# A helical minibinder for a Yersinia lytic transglycosylase domain-containing protein

Target sequence: MPEIILEAIIINESGGKPDARNINKNGSHDYGLMQINTINIDPLKSQGIIKNKQALMQPCTNIEAGAYLLSQKFKKHGYSWRAVGAYHSETAHYRDKYASKIMKIVNSGPDFAQRNASLLRSTPTY

Starting binder, 66 residues: MTPAGFSALYSRFVAEVRRRGRLTPRAERRFRRLQREFRRMPARDKFSVRIVLRYAERAVRAYRNA

Predicted complex (target, then binder):
């Protein structure tokens, strides 16, 4: 599992805030560091990765869950930026746009510090 | 320390820094403990814990360079 990809997703999704929560237009919720959607709760429980949705608010558990979900996308799409985009959406337009965002974060290199500083200066919109 | 305990410590580190808007002595102590506990963890537990630690390290670096 490429740790740098996971780090970039976390920056993009939550800025490293373990208590991040969002409500989507369809009423579903996104939870924690990797903004894991409600639709994934039952599959994650079936895999024994989480006991309940509250576990997604725990940083390490959230990352393990997100890594599992991303690994399923790698399995489906190959080890590729397409798979990274598919973490967000299987719709080509949104998939490719998301992949570009993550690629830009990864290409900023060790300067993740500037983006992690937003962890301390801004609050995610809910 | 377990990954769950590490998660709790990380969350307290973040809460302190966000609440105070700075790297307080308490936040620094929590960060140093995060570093120690990571070094002690079994390799099989280090995957998610390493990622969390890297976020704490980046935040500390940002405040020290500000």
């Amino acid at each position: 599992m490429p740790e740098i990809i996971l780090e970039a997703i976390i920056i993009n999704e939550s800025g490293g805030k373990p208590d991040a929560r969002n409500i989507n237009k369809n009423g579903s919720h996104d939870y924690g560091l990797m903004q894991i959607n409600t639709i994934n709760i039952d599959p994650l429980k079936s895999q024994g990765i989480i006991k309940n949705k509250q576990a997604l608010m725990q940083p390490c558990t959230n990352i393990e869950a997100g890594a599992y979900l991303l690994s399923q996308k790698f399995k489906k799409h190959g080890y590729s930026w397409r798979a990274v985009g598919a973490y967000h959406s299987e719709t080509a337009h949104y998939r490719d746009k998301y992949a570009s965002k993550i690629m830009k974060i990864v290409n900023s290199g060790p300067d993740f510090a500037q983006r992690n500083a937003s962890l301390l200066r801004s609050t995610p919109t809910y | 320390m377990t990954p769950a305990g590490f998660s709790a410590l990380y969350s307290r580190f973040v809460a302190e820094v966000r609440r105070r808007g700075r790297l307080t002595p308490r936040a620094e102590r929590r960060f140093r403990r995060l570093q120690r506990e990571f070094r002690r963890m079994p390799a099989r537990d280090k995957f998610s814990v390493r990622i969390v630690l890297r976020y704490a390290e980046r935040a500390v670096r940002a405040y020290r360079n500000a």

The site includes the target's acidic E3, E7 and E64, its hydrophobic L6, I10, I11, P59, C60 and I63, and a loop carrying G16, K17 and P18. Target D111 and R115 lie to one side. Binder helix 1 runs past the loop and the P59 region, helix 3 covers the acidic and hydrophobic surface, and helix 2 makes no lasting contact.

All structures and effects here are computed rather than measured, with each effect coming from a comparison of predicted interfaces. Every mutant is built on the current lead and judged against it, and its mutations carry forward only if it becomes the lead.

## Helix 3 and the acidic surface

The first mutant, F47R in helix 3, is predicted to bind better and becomes the current lead. The phenylalanine lies against target M1, E3, L6 and A67. Arginine keeps only the E3 contact among these, but adds a salt bridge to E64. With glutamates on either side, this position appears to gain more from a positive charge than from an aromatic ring.

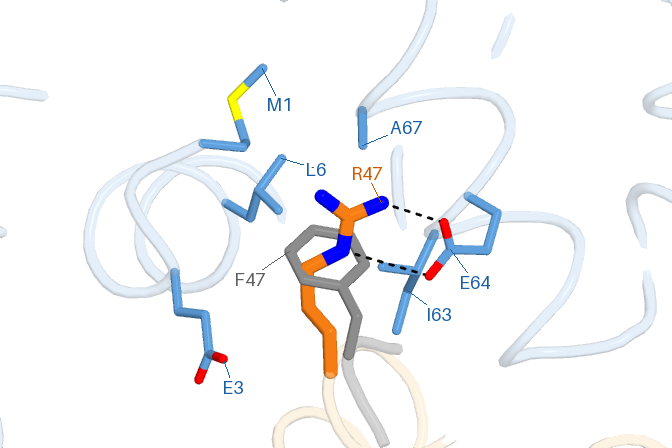
F47R near target M1, E3, L6, E64 and A67, with the old side chain gray, the new one orange and target residues blue. The close-ups each come from a single predicted structure, whose polar contacts are dashed; the text goes by what most predictions agree on, which may be fewer bonds.

Combining R54Q and R61H, both in helix 3, makes predicted binding far weaker. In the lead, R54 forms salt bridges with target E3 and E7, and R61 with D111. The mutant cannot be placed reliably on the target, so its contacts are unknown. Glutamine is neutral and histidine mostly so, making lost charge pairing a plausible cause.

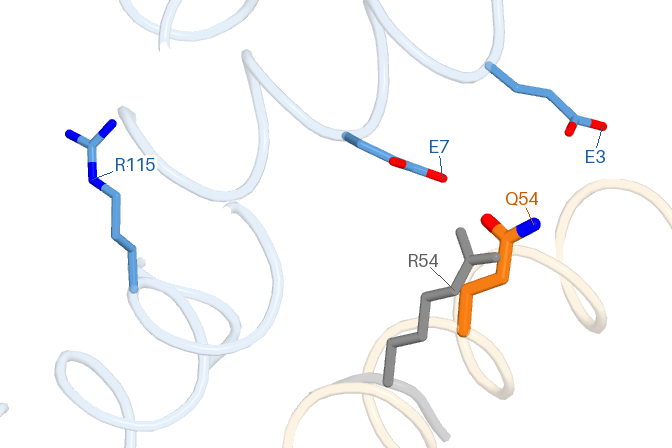
R54Q with target E3, E7 and R115.

## Helix 1 and the edges of the site

A15R, in helix 1, is predicted to bind worse. Neither side chain holds a contact with the target. Binder R58 stops resting against target D111, but the contacts do not show how this distant mutation would cause that.

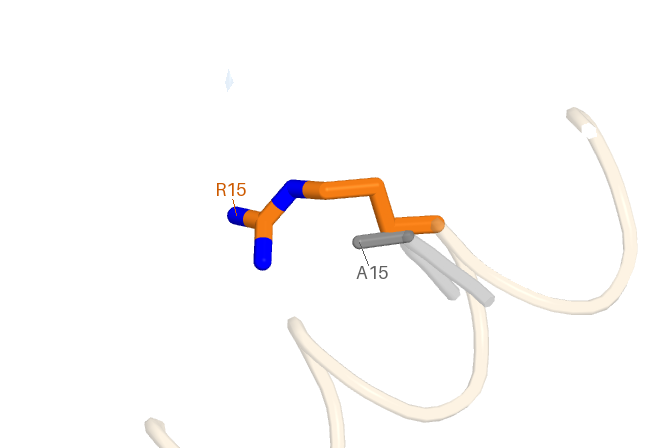
A15R, with no target residue near enough to draw.

With V14N in helix 1 and R61Y in helix 3, predicted binding is much weaker. Valine sits against target P18, whereas the polar asparagine only grazes G16 and P18. Tyrosine gives up the salt bridge from position 61 to target D111, and binder R58 loses its own bridge to D111 too. Either the hydrophobic loss or the electrostatic one could be responsible.

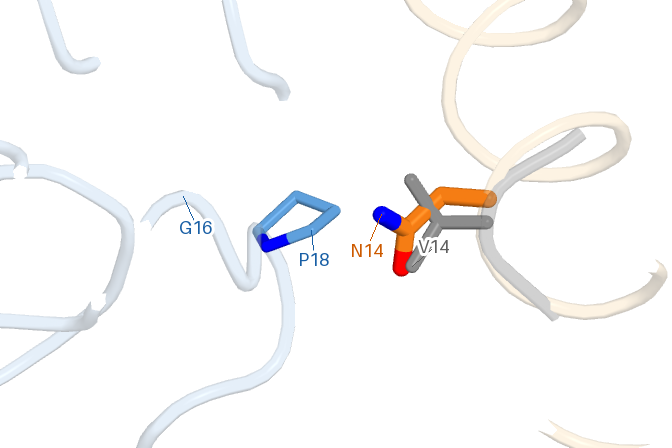
V14N beside target G16 and P18.

The helix 1 mutant S7Y is predicted to bind far worse. Serine fits against target P59 and hydrogen bonds to the backbone of C60. With tyrosine, no dependable arrangement of the complex emerges. A short side chain that reaches the target's backbone implies a close approach, probably too close for a large ring.

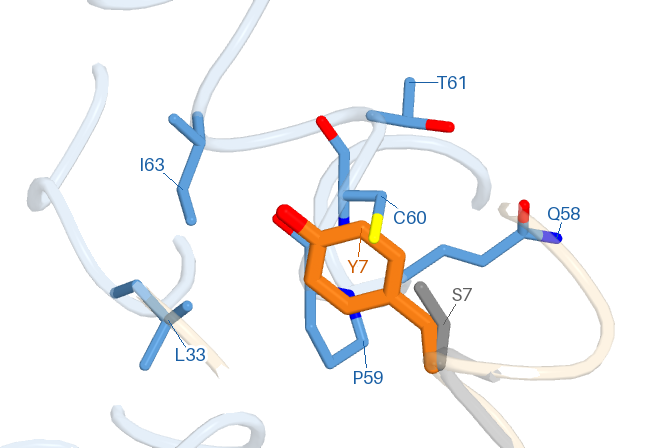
S7Y laid onto the lead's pose, among target L33, Q58, P59, C60, T61 and I63.

A15R returns alongside K46M, in the loop before helix 3, and predicted binding is stronger. Both mutations enter the current lead. Neither position engages the target consistently, before or after. Since A15R alone is unfavorable, the comparison points to K46M as the helpful change in this background, though the contacts leave its effect unexplained.

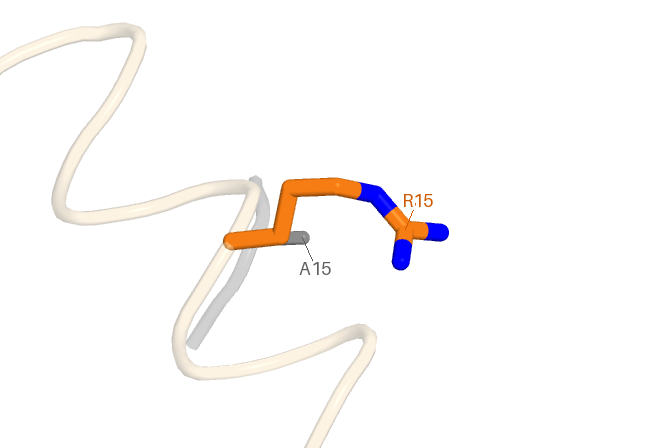
A15R in the double mutant, with no target residue within drawing range.

The helix 1 pair A4G and Y10F weakens predicted binding. Phenylalanine preserves the ring's contacts with target P18 and P59 but lacks the hydroxyl that bonds to the G16 backbone. Glycine loses a faint contact with target Q58 and generally makes helices less stable. Binder S7, V52 and Y55 also shed some packing, so either mutation may loosen the wider fit.

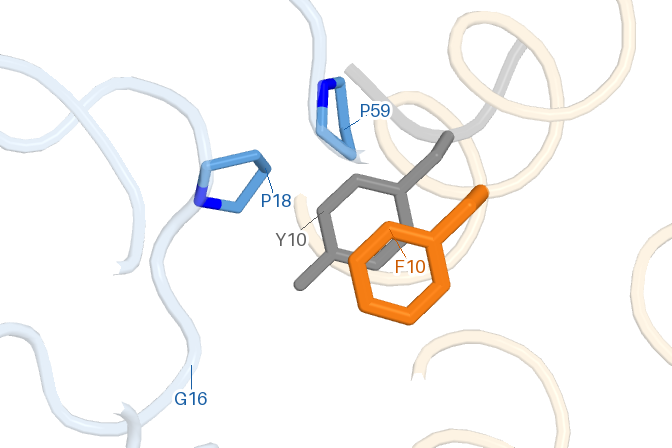
Y10F with target G16, P18 and P59.

## Around the target helix bearing C60 and E64

Predicted binding falls sharply with S48Y, in helix 3. Serine nestles against target C60, I63 and E64 and hydrogen bonds to E64. Tyrosine reaches L6 and A67 but loses C60 and the hydrogen bond, while neighboring binder R47 parts from both E3 and E64. The ring seems to obtain its hydrophobic contacts by disrupting a more useful polar arrangement.

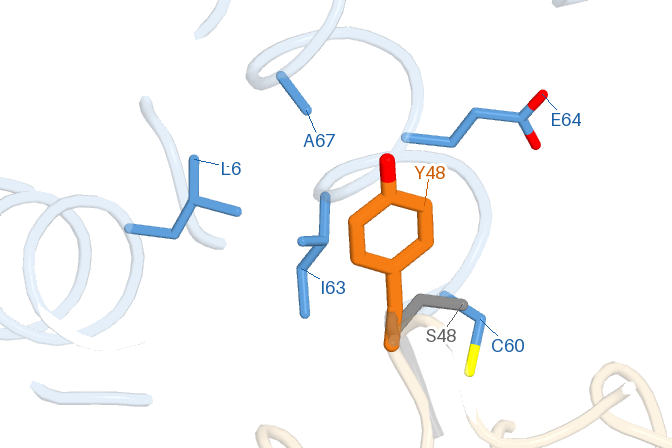
S48Y among target L6, C60, I63, E64 and A67.

A mutant carrying A4S and F6M, early in helix 1, is predicted to bind much worse. Position 4 still brushes target Q58, and position 6 loses a marginal contact with C60. Elsewhere, binder R18 loses a salt bridge to target D19, and binder V52 comes away from P59. The local changes are small for such an effect, so altered packing within the binder may contribute.

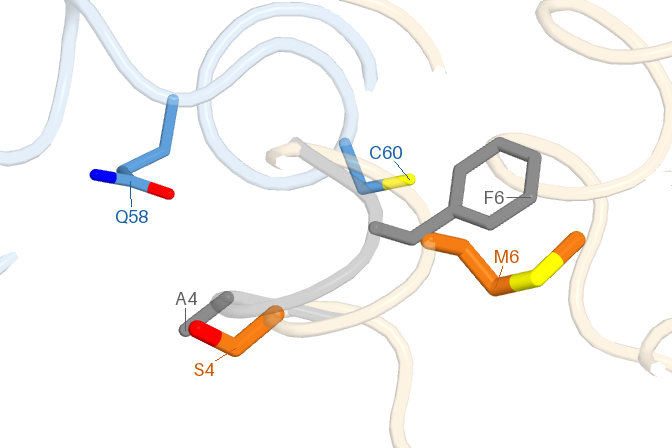
A4S and F6M near target Q58 and C60.

S11G in helix 1 together with R47Y in helix 3 gives far weaker predicted binding. Tyrosine lies against target E3, L6, I63 and A67, much like the original phenylalanine, and the E64 salt bridge disappears. This agrees with a preference for charge at position 47. However, glycine also drops a light contact with target P59 and may destabilize helix 1.

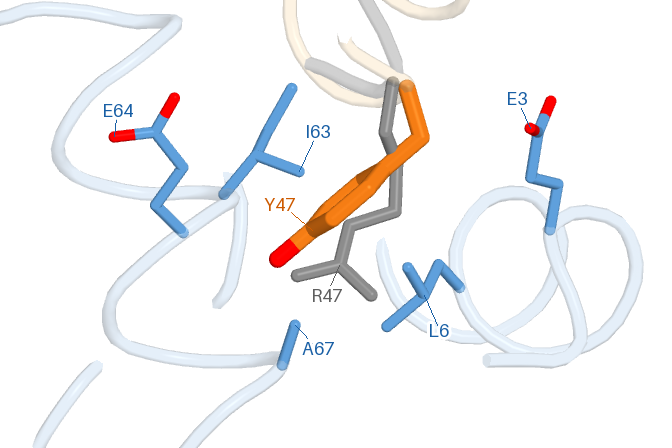
R47Y with target E3, L6, I63, E64 and A67.

## Helix 2 and the length of helix 3

R39E, in helix 2, leaves predicted binding about the same, and the lead stands. Neither residue has a regular partner on the target, which probably explains why a full charge reversal is tolerated. Binder M46 picks up a contact with target E64, without evident benefit.

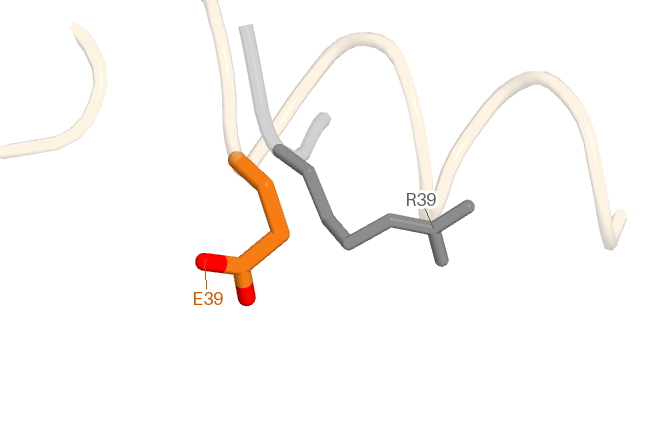
R39E, with no target residue close enough to show.

The helix 3 combination of S48W and R61A is predicted to bind far worse. Tryptophan spreads across target L6, C60, I63, E64 and A67, yet the hydrogen bond to E64 is gone and binder R47 again loses E3 and E64. Alanine removes the salt bridge from position 61 to target D111. Both may matter, but the resemblance to S48Y suggests that bulk at position 48 is costly.

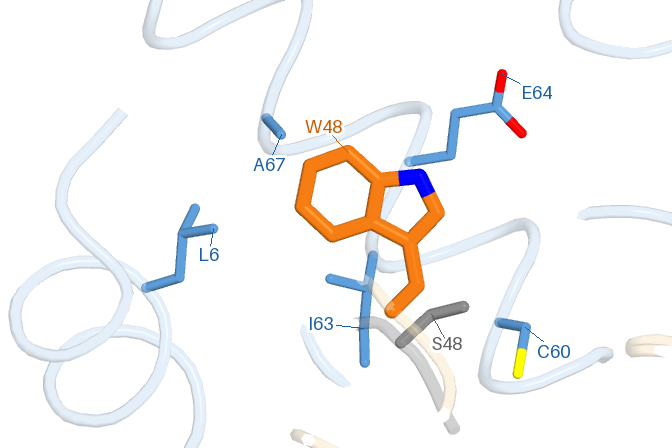
S48W among target L6, C60, I63, E64 and A67.

Predicted binding is weaker for R58M, also in helix 3. Arginine bridges to target E7 and D111, despite the nearby positive charge of R115. Methionine settles against A113 and Q114 instead, and the bridge between binder R61 and target D111 goes as well. Neutral packing apparently does not repay the lost charge pairs.

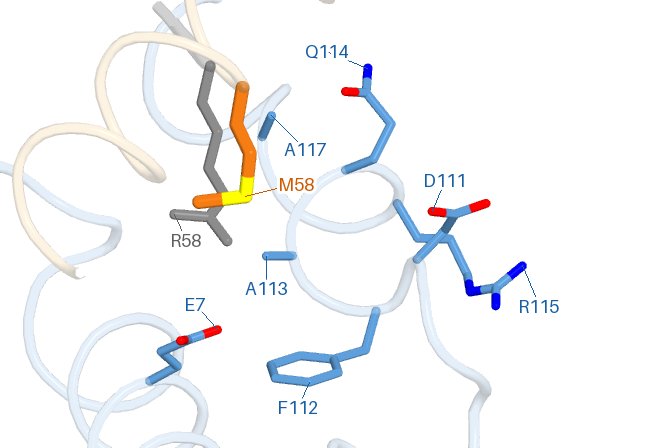
R58M with target E7, D111, A113, Q114 and R115.

Making S48T and R54V together in helix 3 greatly weakens predicted binding. Threonine retains serine's neighbors but, despite its hydroxyl, not the hydrogen bond to target E64. Valine cannot replace arginine's bridges to E3 and E7, and hardly reaches E7. Binder R47 and R58 also lose their bridges to E64 and E7, respectively. The likely cause is this broad loss of polar pairing, which cannot be assigned to one mutation.

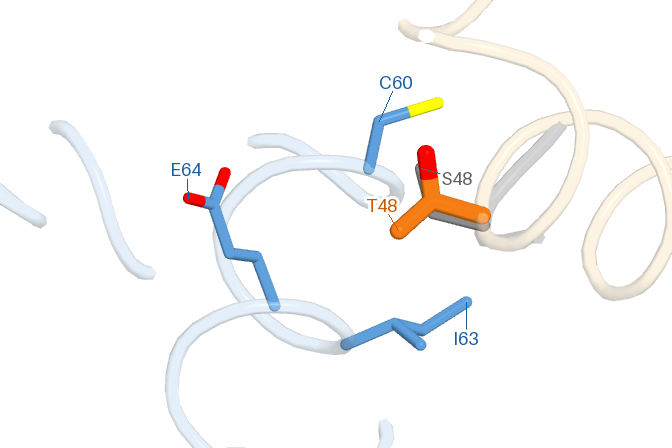
S48T beside target C60, I63 and E64.

A62Q, near the end of helix 3, makes no appreciable difference to predicted binding and is not kept. Neither side chain stays in touch with the target. The salt bridge from binder R18 to target D19 and the hydrogen bond from binder S48 to target E64 both vanish, a caution against treating any single modelled bond as essential.

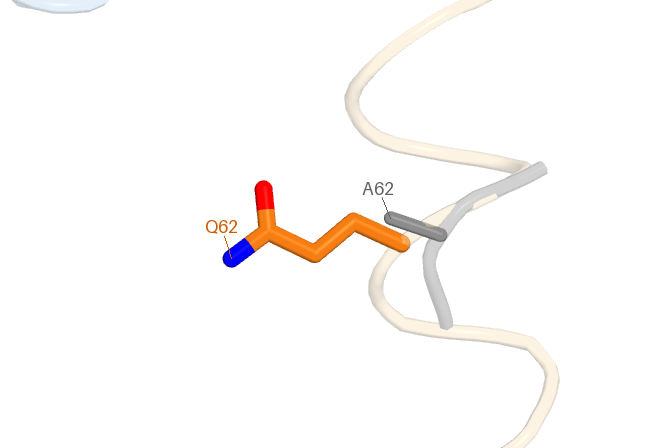
A62Q, with no target residue near enough to appear.

## The hydrophobic patch and the K17 loop

P3K in helix 1 plus V52A in helix 3 is predicted to bind much worse. Lysine makes fuller contact with target C60 than proline does, but alanine loses valine's hold on P59 and only skims I63. Binder Y55 shifts from target E7 toward G15. Shrinking position 52 may leave a hydrophobic gap, although replacing the proline could also change how helix 1 begins.

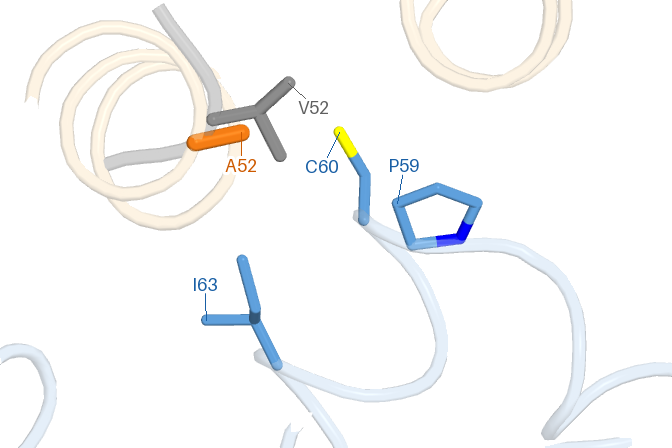
V52A with target P59, C60 and I63.

With R18E in helix 1, predicted binding is essentially unchanged, so the lead keeps its arginine. That arginine sits near the like charge of target K17 while pairing with D19. Glutamate pairs with K17 instead. Because the loop offers both charges, the mutation probably trades one attraction for another of similar value.

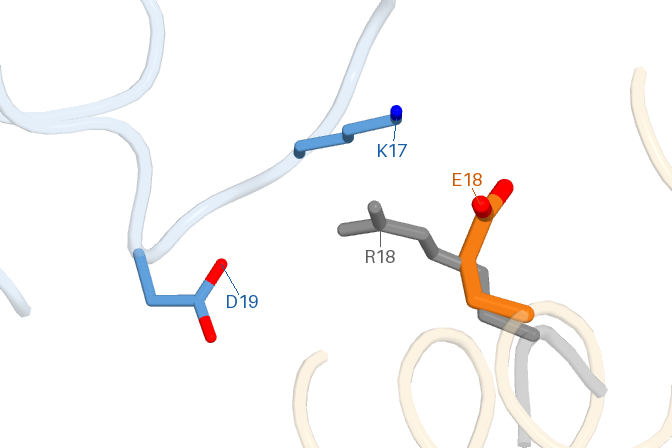
R18E beside target K17 and D19.

The helix 3 mutant with L53Y and Y55M is predicted to bind better and becomes the current lead. Position 53 has no persistent target contact in either form. Methionine keeps the packing against target E7, I10 and I11, while giving up G16 and tyrosine's hydrogen bonds to the E7 and I11 backbone. Binder R47 now lies against E64, and binder R58 against I11, though R58 loses its E7 bridge and binder R18 its D19 bridge. A flexible, nonpolar side chain may suit the isoleucines, but Y53 could equally help through the binder's fold.

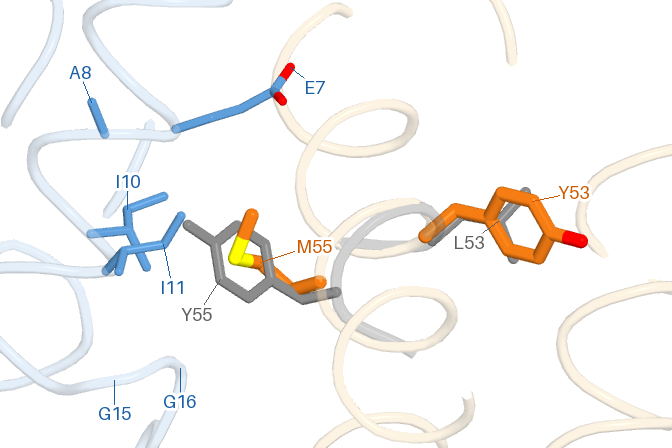
Y55M and L53Y with target E7, A8, I10, I11, G15 and G16.

Adding R18E in helix 1 and A62Q in helix 3 to this lead leaves predicted binding about level, and neither is retained. Glutamate rests against target K17 as arginine does, this time without a salt bridge, and position 62 remains out of contact. Binder R15 gains a bridge to target D19, to no clear advantage.

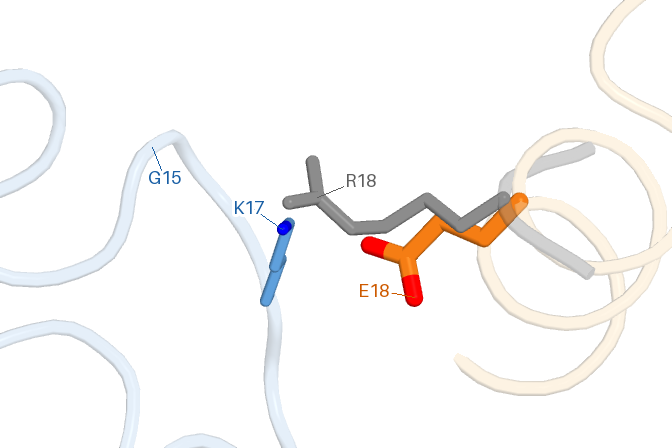
R18E near target G15 and K17.

## The interface as a whole

The best design carries A15R, K46M, F47R, L53Y and Y55M. It is predicted to bind far better than the starting binder, and its interface is modelled with confidence.

Final sequence: MTPAGFSALYSRFVREVRRRGRLTPRAERRFRRLQREFRRMPARDMRSVRIVYRMAERAVRAYRNA

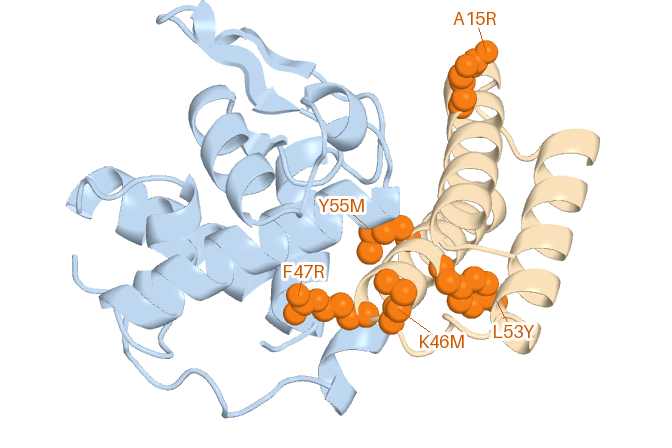
The final complex, with the target pale blue, the binder pale orange and the side chains that differ from the start as orange spheres.

The predictions favor a helix 3 that offers positive charge to the target's acidic residues. In the final design, binder R47 pairs with E64, R50 with E3, R54 with E3 and E7, and R61 with D111. Single mutations support arginine at positions 47 and 58, whereas the evidence for 54 and 61 comes from double mutants.

Between these charges, the modelled interface rests on nonpolar side chains: binder I51 against target L6 and I63, V52 against P59, and M55 against I10 and I11. On helix 1, binder Y10 and V14 cover target P18, with the tyrosine hydroxyl reaching the G16 backbone. Binder positions 7 and 48, close to target C60, favor a small polar residue, serine.

The predictions argue against aromatic bulk at those serines, against neutral replacements for the arginines facing the acidic surface and, less directly, against glycine in helix 1 or a smaller residue at position 52. Binder positions 18, 39 and 62 tolerate the mutations tried. Overall, they favor a close hydrophobic fit bordered by arginines, with small side chains where the two proteins approach most tightly.